The surface covered by this nanobody was made mostly of loops, with a short stretch of strand and a little helix, and it mixed aromatic side chains with acidic ones. It belonged to a CAP domain-containing protein from Actinomycetes, of which the sequence here may be a single domain. All structures and changes in binding described here were computed, and none was measured.

Target: MTSLEKQVFDNVNAQRTANGCAALVVDASLQKAAHDYAAEMVRTHNFSHTSASGKSPTDRVKDAGYTRGGVGENIAMGFEGDPNGVVNNATYGWMSSSGHRANILNCGYTRTGVGYDSGNIDPNYADGSWVQVFG

Starting nanobody: QVQLQESGGGLVQAGGSLRLSCAASGNRYYSVNMGWYRQAPGKEREFVAAIGLYGRTKYADSVKGRFTISRDNAKNTVYLQMNSLKPEDTAVYYCASLLGKYWGQGTQVTVSS

Predicted starting complex, target first:
């Protein structure tokens, strides 16, 4: 887990504990899946929960060795390397988007992985790639 | 989803200036990165400029030094200041977000010689 990935992880856990959920722990397979997918979205110029090769978040975590079911995923592009903004920006962050917030605050999740890539998913935009998977 | 509404187009003489606006509404998650594209008659839509949430910008070579993109995050609005306009800049200008998944209806810019 890189420095920016850890900062996203810490910001998400701060939100969870402030809202009555247990902090997530890093899972090695979820971490590999999230880290690899952040880079893959840049490489393929594809911003979607479905990869360019047609794989779902469930498929990608299974490919990385995750054996439990019930995964969720948040993705983002942009934020110019600001892990606090990705999670907490009051207008544009995951916590201000109902579907993304629901994943972060789903107390049934216990495990996570976080991915960041500094490249641009859209080659015309100067920005980064962010992934969080939950299990 | 996000809705995008352009304004500020019109007819201007070569050498003149226009300022386009794009107001975004709906889920602001989809308007983190915003940009402008344009399409002239008989041509493919082409990239003009883009801006990130904190002001990082990119420009097509054809507009560098003449066009400036900016944003007001409180209003969720993106602007394109177009100076030193040329007849070649004549096009419908589209605001876009999310890799062009969301587009406005476009605003006509016509630059007369």
């Amino acid at each position: 887990m890189t420095s920016l990935e850890k900062q996203v992880f810490d910001n998400v856990n701060a939100q969870r504990t402030a809202n009555g959920c247990a902090a997530l722990v890093v899972d090695a397979s979820l971490q590999k899946a999230a880290h690899d997918y952040a880079a893959e979205m840049v490489r393929t110029h594809n911003f979607s929960h479905t990869s360019a090769s047609g794989k779902s978040p469930t498929d990608r975590v299974k490919d990385a060795g995750y054996t439990r079911g019930g995964v969720g995923e948040n993705i983002a592009m942009g934020f110019e390397g600001d892990p606090n903004g990705v999670v907490n920006n009051a207008t544009y962050g995951w916590m201000s988007s109902s579907g993304h917030r629901a994943n972060i605050l789903n107390c049934g999740y216990t495990r996570t992985g976080v991915g960041y890539d500094s490249g641009n998913i859209d080659p015309n935009y100067a920005d980064g790639s962010w992934v969080q998977v939950f299990g | 989803q996000v809705q995008l509404q352009e304004s500020g187009g019109g007819l201007v003489q070569a050498g003149g200036s226009l300022r386009l606006s794009c107001a975004a509404s709906g889920n602001r998650y989809y308007s983190v990165n915003m940009g402008w594209y344009r399409q002239a008659p008989g041509k493919e839509r082409e990239f003009v400029a883009a801006i990130g949430l904190y002001g990082r910008t990119k420009y097509a070579d054809s507009v560098k030094g003449r066009f400036t993109i900016s944003r007001d995050n409180a209003k969720n609005t993106v602007y394109l200041q177009m100076n030193s306009l040329k007849p070649e800049d004549t096009a419908v200008y589209y605001c876009a977000s999310l890799l062009g998944k969301y587009w406005g209806q476009g605003t006509q810019v016509t630059v007369s010689s």

Residues are numbered sequentially along each chain, without an antibody numbering scheme. At the start, the binder's CDR1 lay against target T91, Y92 and H100, its CDR2 against target F79, E80 and D82, and its CDR3 against target F47 and M77. Binder framework residues reached the target loop around N124. Each round made one substitution in the baseline, meaning the best design so far.

The first round, G55->A, is worth a look because it left predicted binding about where it was. Glycine at this CDR2 position only grazed target E80, and so did alanine. Binder K58 picked up a contact with target Y125, without evident benefit. The starting design remained the baseline.

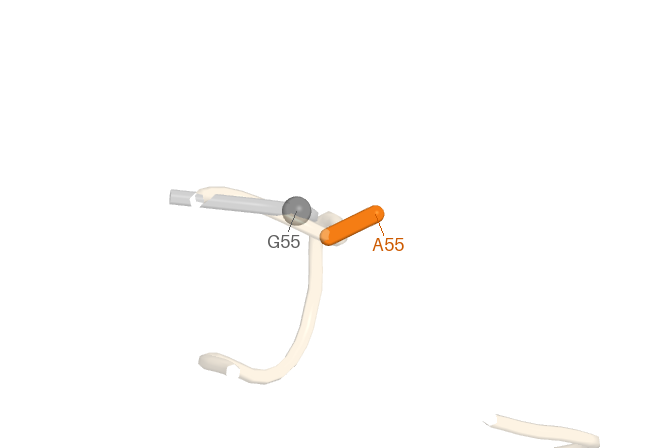
G55->A, with no target residue near enough to draw; in the close-ups the old side chain is gray, the new one orange and target residues blue. In every panel, a dashed line is a polar contact in that particular model; some don't hold up in repeat predictions, and the text doesn't count them.

Predicted binding deteriorated after L53->Q. In CDR2, the leucine had rested on the target's F79 and Y92 rings while its backbone hydrogen-bonded to target E80. Glutamine still reached both rings but lost that bond, and binder V32 and L99 lost touch with target F79 and M77, respectively. New hydrogen bonds from binder R71 and N73 to target Y92 did not compensate. A polar amide probably suited this aromatic patch less well than leucine, which was kept.

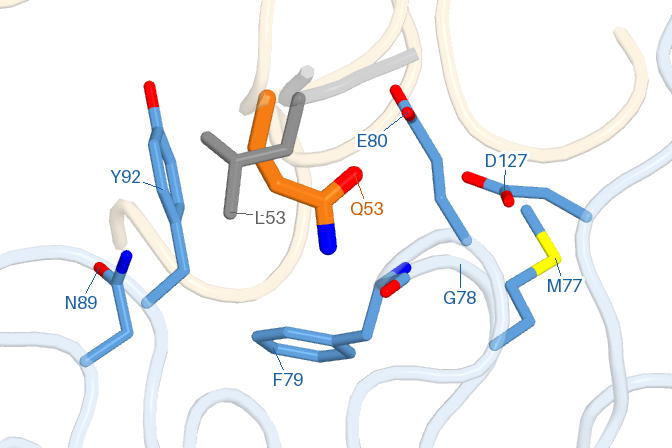
L53->Q, shown with target M77, F79, E80 and Y92.

Carrying Y54->D, the modelled complex appeared far less stable than the baseline. This CDR2 tyrosine had lain against target F79, E80 and D82, hydrogen-bonding to D82 and, through its backbone, to E80. The variant could not be placed reliably, so its contacts are unknown. A likely explanation is that it both removed a broad ring and put a negative charge beside acidic target residues.

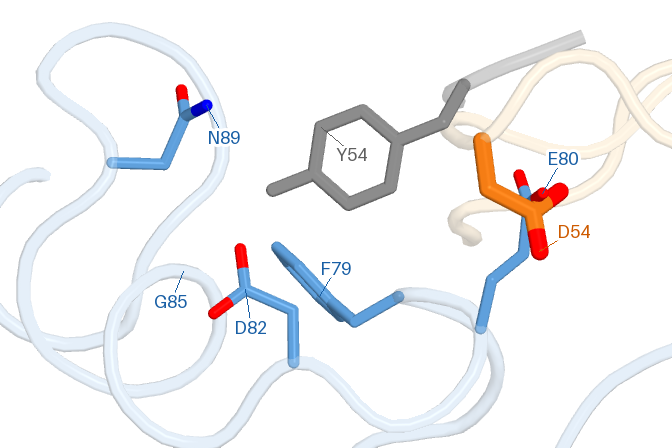
Y54->D laid onto the earlier design's pose, with target F79, E80 and D82.

The L98->I variant, modelled with the target, was seemingly no different as a binder. In CDR3, leucine had touched target F47 and M77, whereas isoleucine leaned on target D122. Binder L99 gained a backbone hydrogen bond to D122, and binder R56 lost its own to target E80. These changes may have offset each other, and leucine stayed.

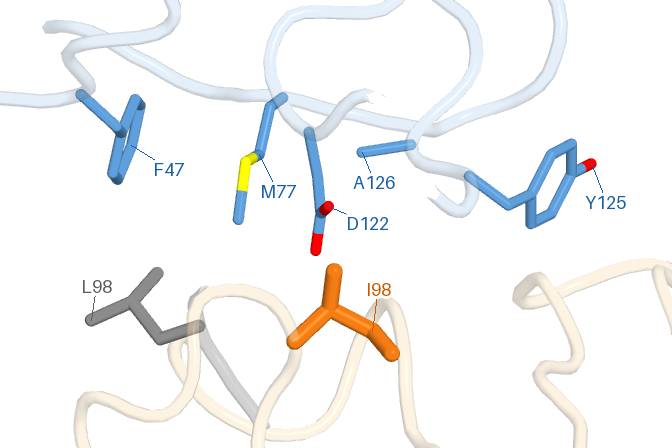
L98->I, shown with target F47, M77, D122 and Y125.

Versus the baseline, the G55->N variant was predicted to be about an equally good binder. Like glycine and alanine, asparagine merely brushed target E80. The position seemed to lie at the margin of the interface, where small side chains mattered little, and the baseline was unchanged.

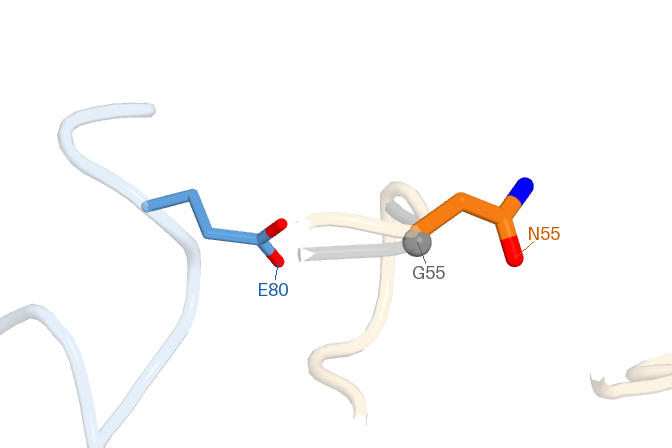
G55->N, shown with target E80.

Y54->S merits attention because it impaired predicted binding. Serine kept the backbone hydrogen bond to target E80 and added another to that residue, but gave up the tyrosine's packing and its bond to target D82. Binder L53 and R56 lost their backbone bonds to E80, and binder L99 left target M77. The ring probably helped seat the whole of CDR2. The penalty was smaller than with aspartate, consistent with an extra cost for negative charge.

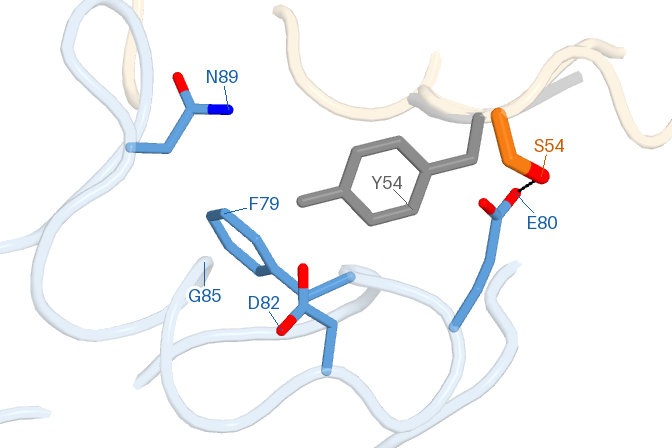
Y54->S, shown with target F79, E80 and D82.

After Y29->K, predicted binding of the target declined. The CDR1 tyrosine had nestled against target F47, A76 and H100 and hydrogen-bonded to the backbone of target I75. Lysine made only a glancing contact with H100, and binder L99 came away from target I121. A flexible, charged chain apparently could not replace a flat ring with a well-placed hydroxyl, so tyrosine was retained.

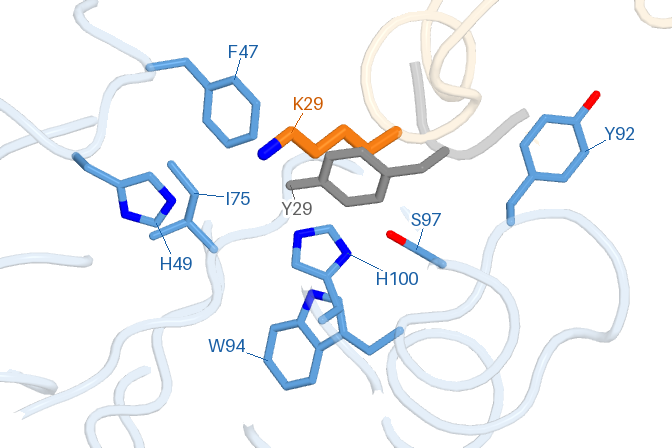
Y29->K, shown with target F47, I75, W94 and H100.

With R56->P, the predicted complex looked much less stable than the baseline. This CDR2 arginine had engaged target E80 through packing, a salt bridge and a backbone hydrogen bond. No trustworthy arrangement emerged for the variant. Proline has neither a positive charge nor a backbone NH, and it restricts the shape of a loop, so any of these could have been responsible.

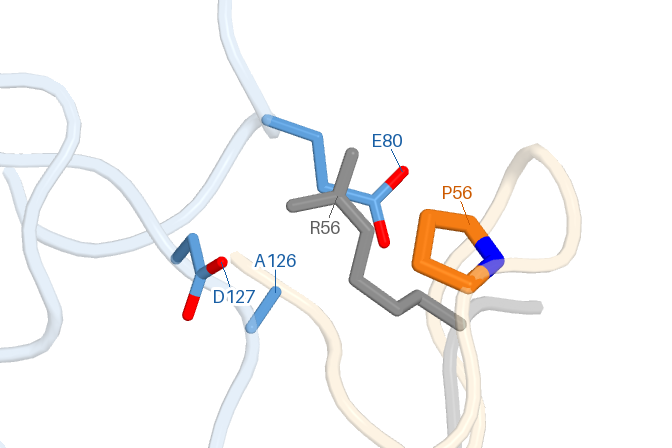
R56->P, shown with target E80, A126 and D127.

Modelled against the target, the G52->H variant was seemingly a far weaker binder. The glycine had hardly touched target E80, and with histidine the position of the nanobody became uncertain. Residue 52 directly precedes the part of CDR2 that gripped the target, and a ring there may have crowded the interface or distorted the loop. A residue with little contact can still matter by being small. The starting design was still the baseline.

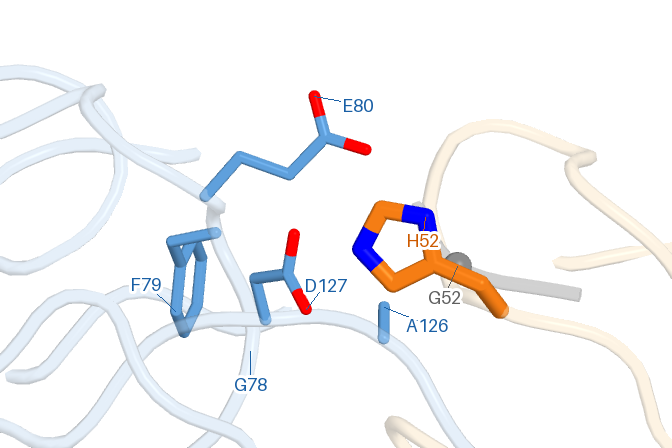
G52->H, shown with target G78, F79, E80 and D127.

Compared with the baseline, the L99->H variant was predicted to be the stronger binder. The CDR3 leucine had touched target F47, M77, I121 and D122. Histidine kept only F47, which binder L98 no longer reached. These contacts did not explain the gain, although a polar ring may be more comfortable than leucine near an aspartate. The substitution was carried forward into a new baseline.

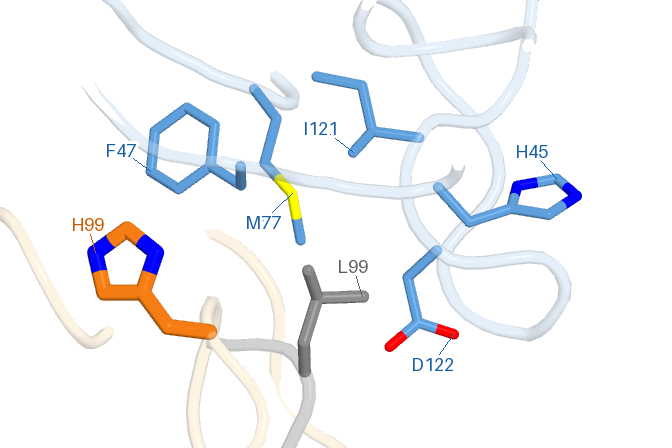
L99->H, shown with target H45, F47, M77, I121 and D122.

L53->Y is instructive because it severely impaired predicted binding. Leucine had fitted against target F79 and Y92 with its backbone bonded to target E80, whereas the tyrosine variant yielded no dependable model of the complex. An aromatic patch does not always have room for another ring. Together with the glutamine result, this suggested that the site preferred a nonpolar side chain of moderate size.

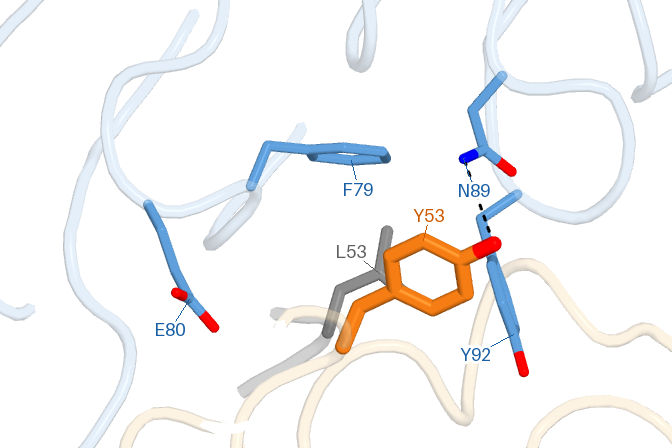
L53->Y, shown with target F79, E80, N89 and Y92.

Predicted binding worsened after S97->R in the binder's CDR3. Neither serine nor arginine made a lasting contact with the target, but nearby binder H99 shifted from target F47 to D122. The effect was presumably indirect, perhaps a long, charged side chain disturbing the base of the loop. Serine stayed.

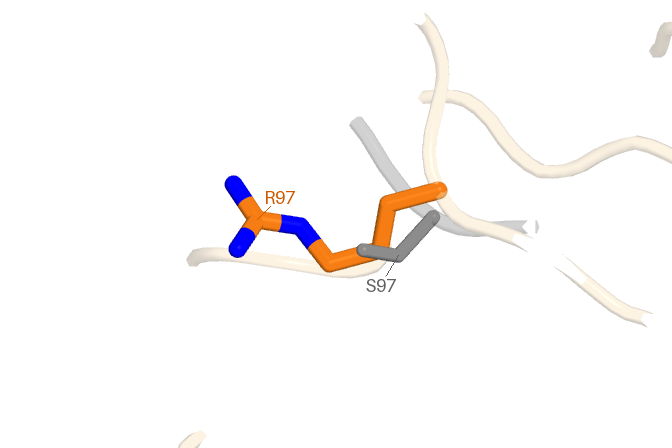
Binder S97->R, with no target residue near enough to draw.

Bearing R28->Y, the modelled complex appeared more stable than the baseline. Both residues at this CDR1 position rested on target T91 and Y92, and with tyrosine there, neighboring binder Y29 also reached target W94. The arginine had formed no salt bridge, so an uncharged side chain may have covered the same patch at a lower cost in shedding water. Y28 joined H99 in the baseline.

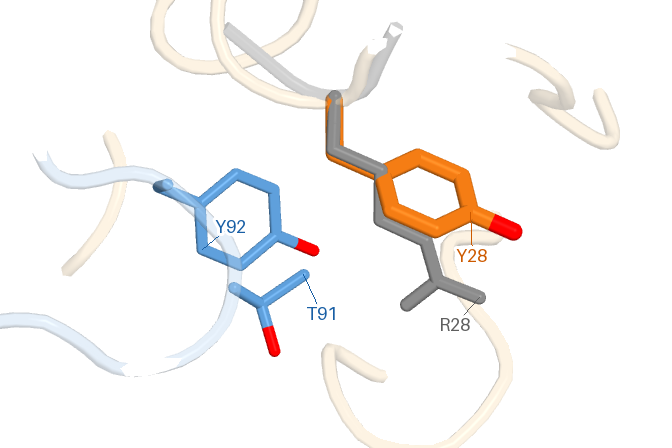
R28->Y, shown with target T91 and Y92.

In the model, the Y28->M variant seemed to bind about as well as the baseline. Methionine lay on the same target T91 and Y92, while binder N33 lost a hydrogen bond to the backbone of target M77 at no clear cost. This suggested that position 28 benefited from an uncharged, largely nonpolar side chain and did not need a ring. Tyrosine was kept.

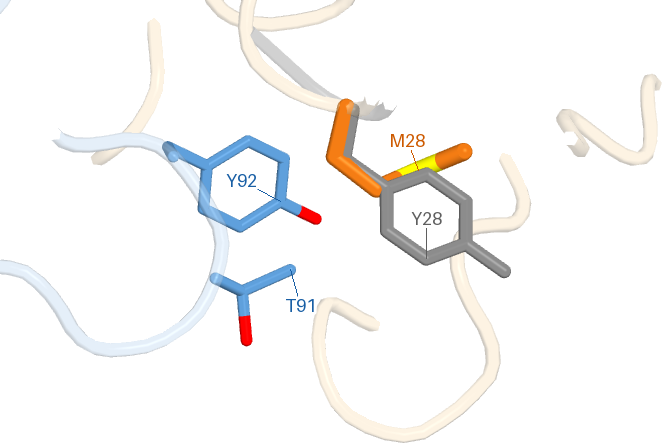
Y28->M, shown with target T91 and Y92.

Relative to the baseline, the G35->Y variant was predicted to bind more strongly. Glycine, at the end of CDR1, had made no steady contact. Tyrosine pressed against target D122 and Y125 and hydrogen-bonded to the backbone of Y125. Binder N33 switched its hydrogen bond from the backbone of target M77 to that of A126, while binder K58 switched from the backbone of target P123 to that of N124 and also met Y125. The ring probably filled empty space and settled this target loop against the binder. It was added to the baseline.

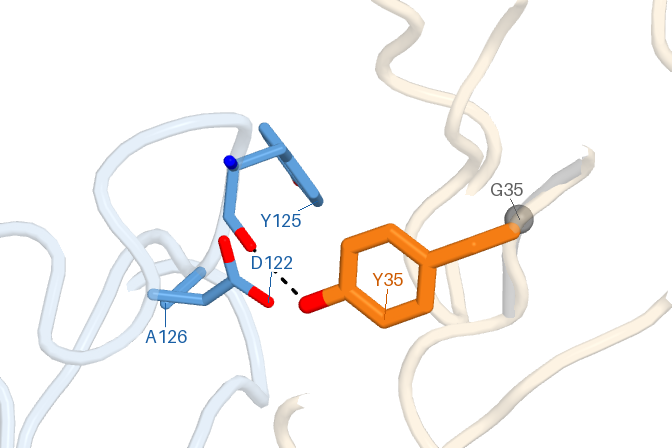
G35->Y, shown with target D122, Y125 and A126.

N33->F deserves a look because it greatly weakened predicted binding. The CDR1 asparagine had sat against target Y125 and A126 and hydrogen-bonded to the A126 backbone. Phenylalanine could not make that bond, though it spread onto target M77, G78 and D127. Binder Y35 gained a hydrogen bond to target D122 but lost its packing on Y125, and binder R56 traded its backbone bond to target E80 for a salt bridge. The ring touched more of the target, yet probably displaced its neighbors and covered polar groups it could not satisfy. Asparagine stayed.

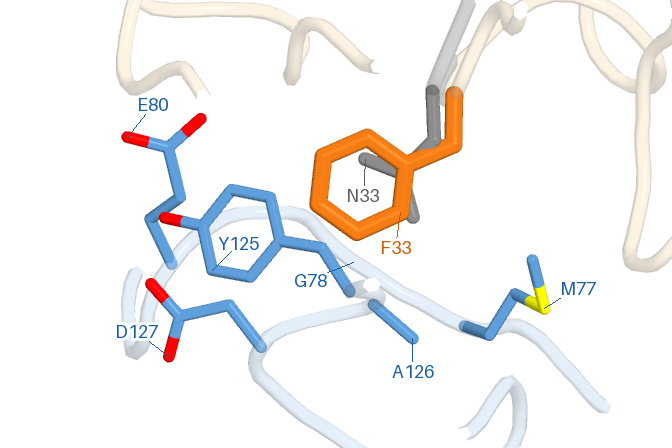
N33->F, shown with target M77, G78, Y125, A126 and D127.

The best design overall carried R28->Y/G35->Y/L99->H. It was predicted to bind far better than the start, and its interface was modelled with confidence. In that model, binder H99 hydrogen-bonded to target D122 and the backbone of target H45, which may help account for its benefit, and binder R56 formed a salt bridge with target D127.

Final nanobody: QVQLQESGGGLVQAGGSLRLSCAASGNYYYSVNMYWYRQAPGKEREFVAAIGLYGRTKYADSVKGRFTISRDNAKNTVYLQMNSLKPEDTAVYYCASLHGKYWGQGTQVTVSS

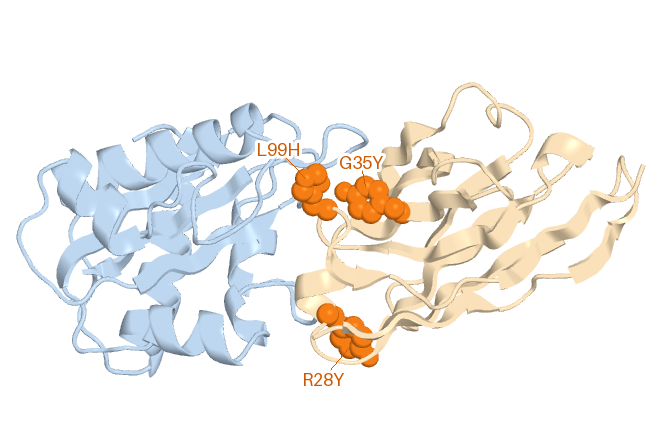
The whole final complex, with the target pale blue, the binder pale orange and the side chains that differ from the start as orange spheres.

For this target, the predictions favored a CDR2 that held target F79, E80 and D82 with a mid-sized nonpolar residue at binder position 53, tyrosine at 54 and arginine at 56, preceded by glycine at 52. In CDR1 they favored tyrosine or methionine at 28 over target T91 and Y92, and tyrosine at 29 beside target I75, W94 and H100. The target loop from D122 to A126 was best served by a small polar residue at binder 33, tyrosine at 35 and histidine at 99. Binder positions 55 and 98 tolerated the modest changes tried. The predictions weighed against bulky rings at binder 33, 52 and 53, glutamine at 53, small or acidic residues at 54, proline at 56, and long, positively charged side chains at 28, 29 and 97.